Engineer: The target is a YchJ-like middle NTF2-like domain-containing protein from Gammaproteobacteria: MSLCVCDSKKDYSLCCEPLLTGLAKAKTVRQLVRSRYAAYAIGGQAKYLLQTWHPSTASNIKAAELNTSSYSWDSLEIVGHQQKGDFGRVEFIAKYKDAEGAEYTHHEISLLQRVKGLWYYLNGQVLNQDS

The starting binder is a nanobody: EVQLVESGGGLVQPGGSLRLSCAASGRSISRYDVGWFRQAPGQEREFVALISRSGSTTDYSDSAKGRFTISRDNAKNTVYLQMNSLKPEDTGVYFCAARPSPMKISDYWGQGTQVTVSS

Structure prediction before any mutation:
Amino acid sequence: MSLCVCDSKKDYSLCCEPLLTGLAKAKTVRQLVRSRYAAYAIGGQAKYLLQTWHPSTASNIKAAELNTSSYSWDSLEIVGHQQKGDFGRVEFIAKYKDAEGAEYTHHEISLLQRVKGLWYYLNGQVLNQDS
Amino acid sequence: EVQLVESGGGLVQPGGSLRLSCAASGRSISRYDVGWFRQAPGQEREFVALISRSGSTTDYSDSAKGRFTISRDNAKNTVYLQMNSLKPEDTGVYFCAARPSPMKISDYWGQGTQVTVSS
Repeated sequence: MSLCVCDSKKDYSLCCEPLLTGLAKAKTVRQLVRSRYAAYAIGGQAKYLLQTWHPSTASNIKAAELNTSSYSWDSLEIVGHQQKGDFGRVEFIAKYKDAEGAEYTHHEISLLQRVKGLWYYLNGQVLNQDS
Repeated sequence: EVQLVESGGGLVQPGGSLRLSCAASGRSISRYDVGWFRQAPGQEREFVALISRSGSTTDYSDSAKGRFTISRDNAKNTVYLQMNSLKPEDTGVYFCAARPSPMKISDYWGQGTQVTVSS
């Protein structure tokens, strides 16, 4: 009924909702990154984030560490993506605001791996953070 | 890399107050959202409070709302948790943790400070 928060310009029900509810699995690295962004932006989706985290790292992450902040998410831009075999890479920019309206950017190069036909988030390098 | 050290824990009677400090070194704490978490023996670590990098946004667990206040003093490179009206169920080890972005997990953790609430 409403556009997906991931900025794909598709209805949520035809974009990220099937992934977040478990009715479908991401088929591409871009789709996975869009769905994980939607999980952060909607909030309350720690289970989905843990399920899509690479198995080797997921056991070390506690759900409490994924509790959402009071930030609001404005946009997602996929800058580039590529897949080579069972490895993937997505560069994206997500913009968000705090409660006073101050604007922030999360710019990341994400690494992804396909394990038994399913794509997982491995980790990511955050760019443009103040040094 | 930021390093975090908690302090201010101790033994206190029910109804009492404590102020915990999370002192940062290595990098400015102003670069991070900071959260407080607690863990009682045999329990999973649970969220207590979070303050955004600018300090403009705070969030609290249901058990902390109205009793605890998180704040930051970037000039002192420190984040605080003021705990009032303490109850025995607040007993546990309190950790502060820092994250550089809401899409990252908290990668930088202190070693914790013990808070014990008993009469």

How does it sit?

Analyst: None of these binders has been made or tested, so all structures and outcomes are predictions. Numbering is sequential along each chain. In CDR3, P102 and M103 nestle among target aromatics, including Y40, Y71, W73, F92 and Y96, while K104 lies along target H106 and V126. CDR2 faces target S70, Y96, D98 and E100, CDR1 reaches target Y71, and the framework meets the target helix at A64 and E65.

Engineer: What does R53I/M103W do?

Analyst: R53 in CDR2 hydrogen-bonds to target Y96 and rests on Y104, while M103 sits in the aromatic pocket. The variant ranks far lower, with no reliable placement. Tryptophan may be too bulky, but either swap could be responsible.

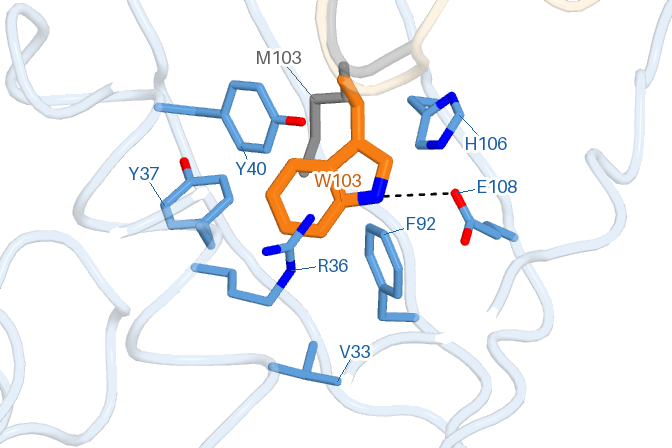
M103W near target Y37, Y40, F92 and H106, with the old side chain gray, the new one orange and target residues blue. Here and below, any dashes link polar atoms that lie close in one sampled model; only those that persist from model to model count as bonds in the text.

Engineer: And R31N/R53T?

Analyst: R31 in CDR1 touches target S131, and R53 meets target Y96 and Y104. This pair is expected to hurt. N31 only grazes the target's tail, and T53 bonds to target Y104 instead of Y96, perhaps for lack of reach.

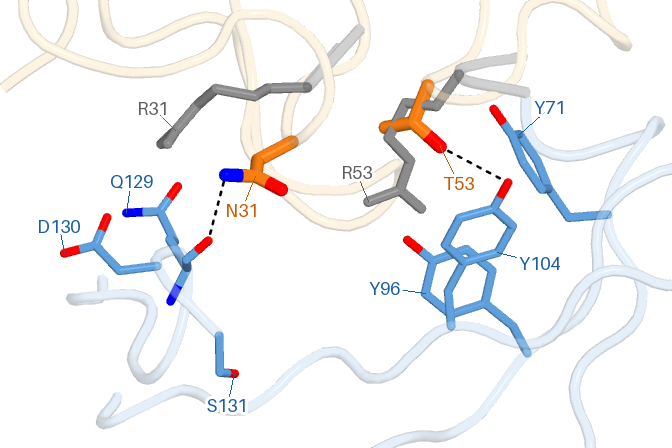
R53T and R31N with target Y96, Y104, D130 and S131.

Engineer: What about S54R/T57S in CDR2?

Analyst: S54 hydrogen-bonds to target D98, and T57 leans on target S70. The variant ranks higher and becomes the parent for further swaps. R54 forms salt bridges with target D98 and E100 and touches A102, while S57 keeps the old contact. A positive charge beside this acidic patch is the likely benefit, though the swaps aren't separated.

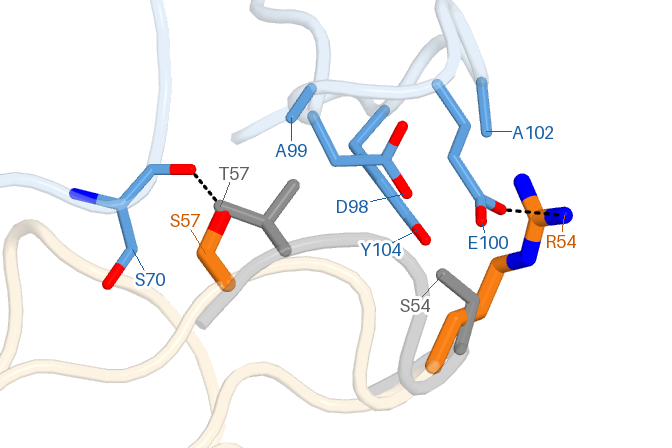
S54R and T57S with target S70, D98, E100 and A102.

Engineer: How does R54Q/P102I fare?

Analyst: R54 holds those salt bridges, and P102 lies against target Y71, W73 and Y96. The swaps are expected to reduce affinity sharply, and no dependable pose emerges. Losing the charge, proline's rigidity or both could explain it.

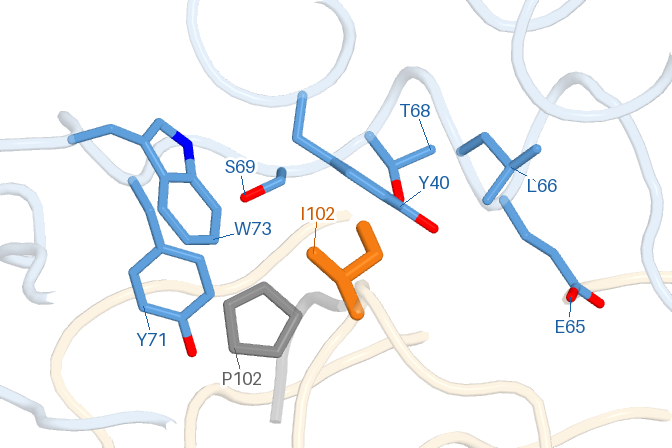
P102I with target Y40, Y71 and W73.

Engineer: And S52M/R54W?

Analyst: S52 in CDR2 just brushes target S70 and Y71, while R54 pairs with the acidic patch. This ranks far lower. M52 makes fuller contact, but W54 lies on target Y104 without salt bridges, and binder D33, S56 and S57 lose packing. The added bulk probably displaces the loop.

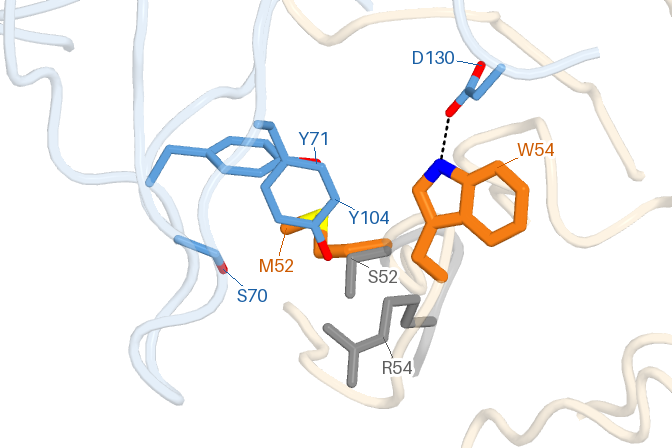
R54W and S52M near target S70, Y71 and Y104, with the old binder laid onto the new pose.

Engineer: What happens with D59L/P102L?

Analyst: D59 in CDR2 touches target T68 and hydrogen-bonds to S70, and P102 sits against the aromatics. The pair is expected to hurt badly, and its placement is uncertain. Leucine supplies neither aspartate's hydrogen bond nor proline's backbone constraint, and either loss may matter.

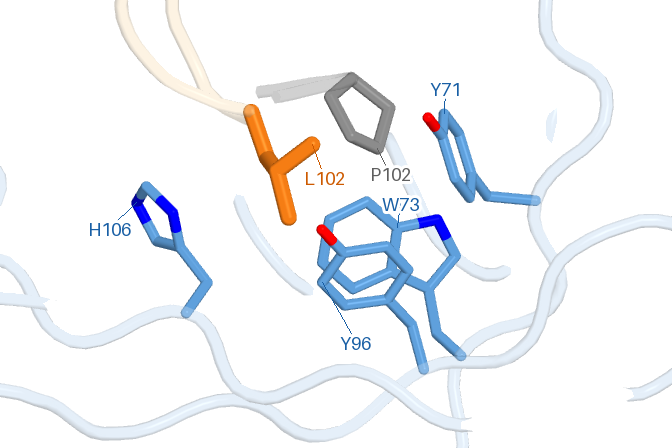
P102L with target Y71, W73 and Y96.

Engineer: What about S52T/S106F?

Analyst: S52 skims target S70 and Y71, and S106 in CDR3 makes a backbone hydrogen bond to target E65. These swaps are expected to enhance affinity, and both are kept. T52 now presses on target Y71, and F106 on target E65. Better packing at either site may outweigh the contacts lost elsewhere, including binder E44's salt bridge to target K62.

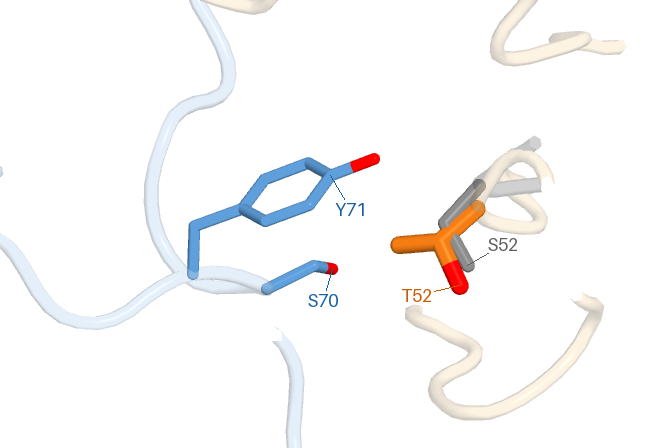
S52T with target S70 and Y71.

Engineer: And S28A/D33I/R53Q?

Analyst: In CDR1, S28 has no lasting contact, while D33 touches and hydrogen-bonds to target Y71. R53 bonds to target Y71 and Y96 in this parent. The variant ranks higher and takes over as parent. I33 lies against target Y71, and Q53 bonds to both tyrosines while touching target Y71 and Y104. Binder F47 and R99 gain contacts with target E65, and the E44 salt bridge returns. Uncharged side chains may suit this tyrosine-rich surface better.

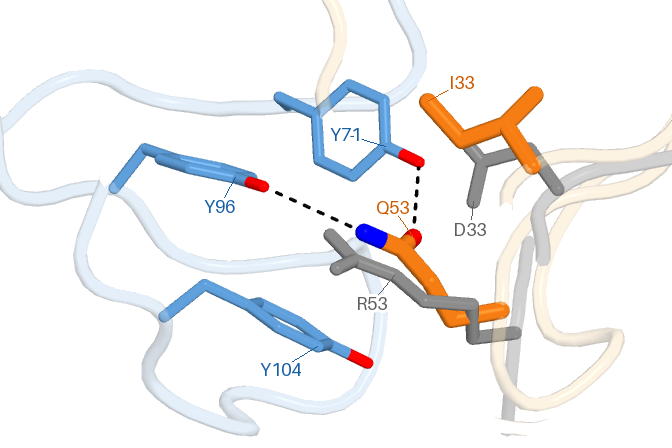
R53Q and D33I with target Y71, Y96 and Y104.

Engineer: How about R27G/Q53F/S56N?

Analyst: R27 in CDR1 grazes target D130, Q53 bonds to the tyrosines, and S56 in CDR2 touches target E100. The set is expected to hurt greatly. G27 has no steady partner, N56 stays on target E100, and F53 keeps only target Y104. Phenylalanine cannot replace glutamine's hydrogen bonds, which may contribute.

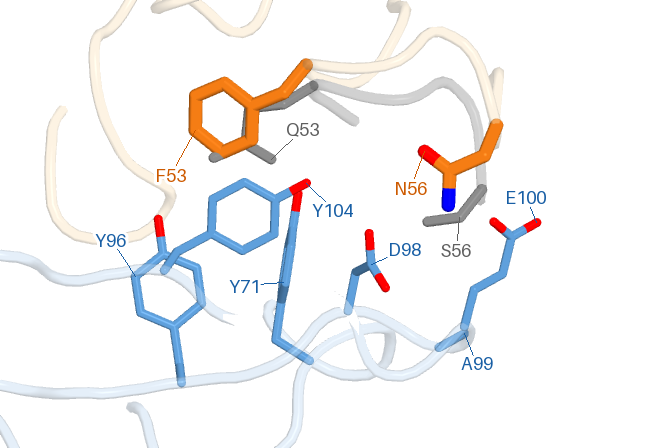
Q53F and S56N with target Y71, Y96, E100 and Y104.

Engineer: What does Q53R/R54S do?

Analyst: Q53 links target Y71 and Y96, and R54 pairs with target E100. Restoring the starting residues ranks far lower. R53 only rests on target Y104, S54 bonds to target D98, and I33 leaves target Y71. Moving the arginine one position along apparently weakens both anchors.

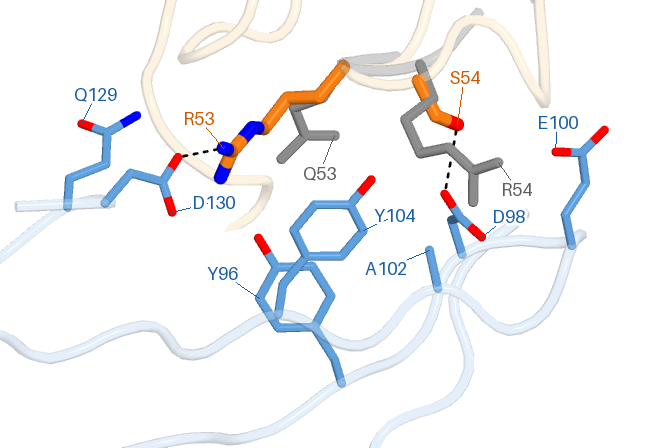
Q53R and R54S with target Y96, D98, E100 and Y104.

Engineer: And R31K/S56R/K104N?

Analyst: R31 now forms a salt bridge with target D130, and S56 touches target E100. K104 lies along target H106 and V126, bonding to N123 and the G124 backbone. The variant is expected to reduce affinity. R56 gains a salt bridge to target E100, but K31 and N104 hardly reach the target, which probably costs more.

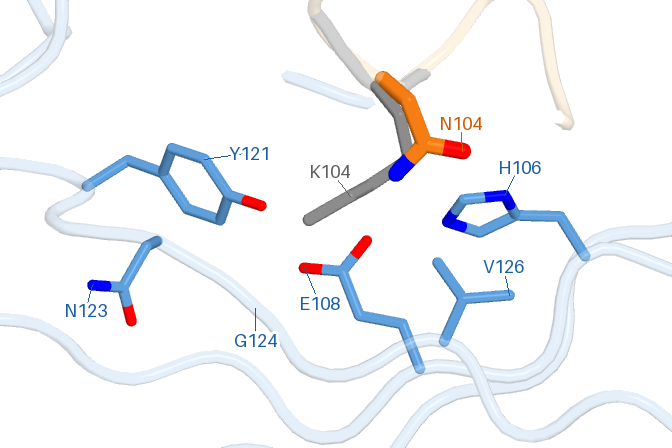
K104N with target H106, N123, G124 and V126.

Engineer: What about P100M/K104L in CDR3?

Analyst: P100 only brushes target Y96 and V126, and K104 has the contacts just described. This ranks about level, so the parent stays. M100 reaches target Q129, and L104 stays against target H106 and V126 without lysine's hydrogen bonds. Hydrocarbon contact may be what counts there, unless M100 offsets a loss.

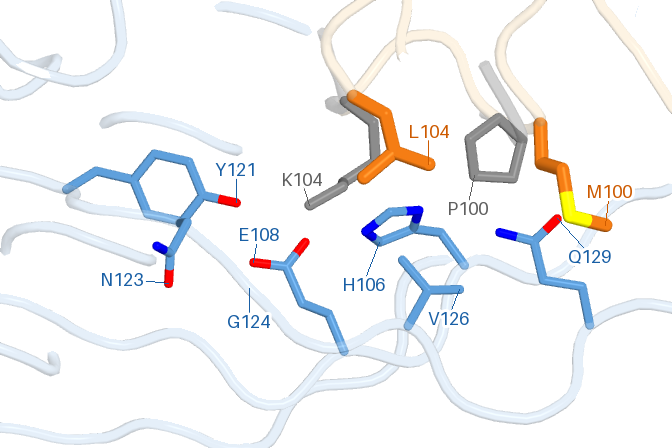
K104L and P100M with target H106, V126 and Q129.

Engineer: How does Q53Y/M103S fare?

Analyst: Q53 bonds to the tyrosines, and M103 fits among target Y40, W73, F92 and H106. The variant ranks far lower and has no trustworthy pose. Serine may leave the pocket empty, and tyrosine may crowd the target's rings.

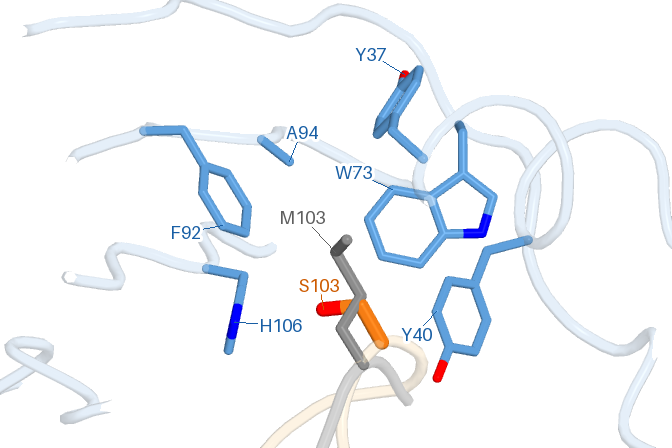
M103S with target Y40, W73, F92 and H106.

Engineer: And S56H/P102M?

Analyst: S56 touches target E100, and P102 meets target Y71, W73 and Y96. The swaps are expected to reduce affinity greatly. Both new residues keep those partners, so their own contacts don't explain it. Elsewhere, R54 loses its salt bridge and binder I33 and F47 lose packing, suggesting a wider shift.

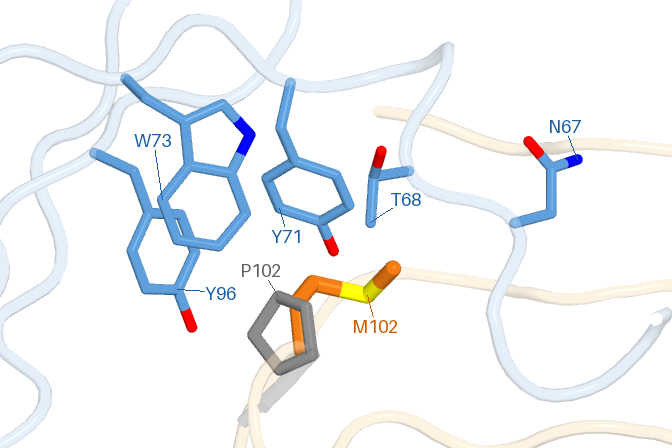
P102M with target Y71, W73 and Y96.

Engineer: What happens with T52S/R54S?

Analyst: T52 rests on target Y71, and R54 reaches target E100 and A102. This reversal ranks lower. S52 scarcely meets the tyrosine, and S54 trades the salt bridge for a hydrogen bond to target D98. The methyl group, the charge or both seem useful.

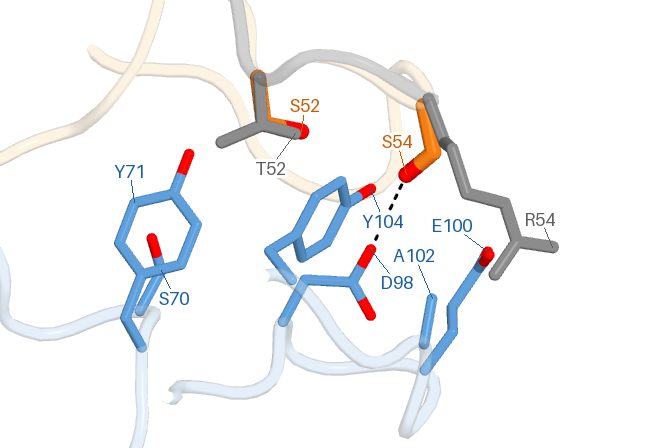
R54S and T52S with target Y71, D98, E100 and A102.

Engineer: And I33D/Q53R?

Analyst: I33 touches target Y71, and Q53 bonds to target Y71 and Y96. Going back is expected to hurt. D33 and R53 still bond to the tyrosines, so local contacts explain little, although binder F47 and R99 lose their hold on target E65. Since A28 remains, the earlier gain probably owes something to I33, Q53 or both.

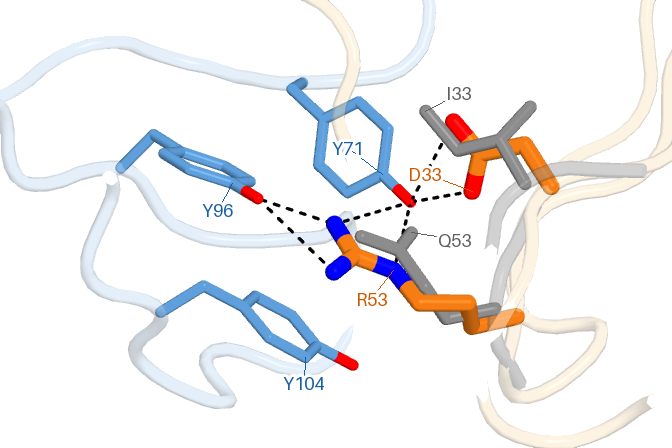
Q53R and I33D with target Y71, Y96 and Y104.

Engineer: What about S56Y/P102Q?

Analyst: S56 sits by target E100, and P102 against the aromatics. The variant ranks far below the parent. Y56 keeps its partner, and Q102 hydrogen-bonds to target W73 and touches Y40, T68 and Y71, but leaves Y96. K104 also loses its bond to target N123, so CDR3 may sit differently without proline.

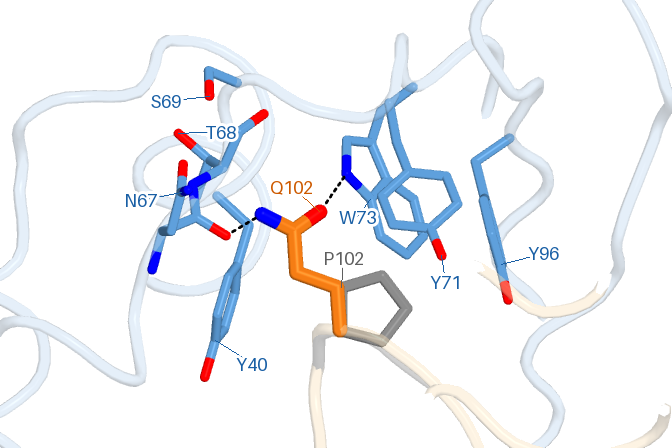
P102Q with target Y40, T68, Y71, W73 and Y96.

Engineer: Which design ranks highest overall?

Analyst: The one carrying S28A/D33I/S52T/R53Q/S54R/T57S/S106F, which ranks far above the start and has a confidently predicted interface: EVQLVESGGGLVQPGGSLRLSCAASGRAISRYIVGWFRQAPGQEREFVALITQRGSSTDYSDSAKGRFTISRDNAKNTVYLQMNSLKPEDTGVYFCAARPSPMKIFDYWGQGTQVTVSS

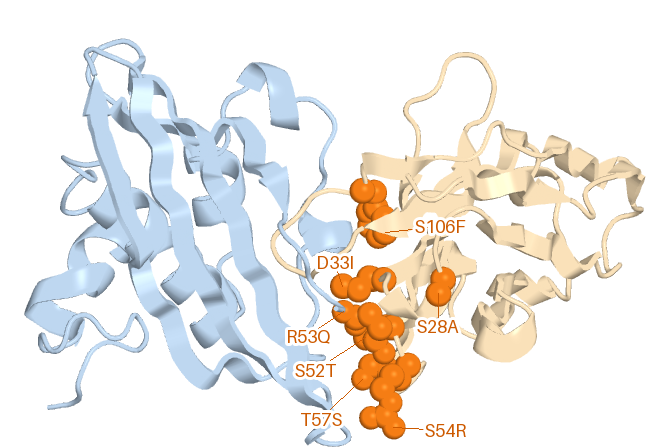
The final complex, with the target pale blue, the binder pale orange and side chains that differ from the start as orange spheres.

Engineer: What does this target want from a binder?

Analyst: The predictions favor proline at binder position 102 and methionine at 103 among the target's aromatics, with I105 against target W53 and I61. Position 104 seems to need enough hydrocarbon to reach target H106 and V126, as lysine and leucine have. Around target Y71 and Y96, they favor uncharged partners: isoleucine at 33 and threonine at 52 for packing, and glutamine at 53 for hydrogen bonds. Arginine at 54 complements the acidic patch at target E100, while framework F37, E44 and F47 meet the target around K62 and E65.

The swaps come in groups, so individual effects are inferred. Still, the predictions argue against replacing P102 or M103, putting an aromatic ring at 53, removing the charge at 54, or using a short polar side chain at 104.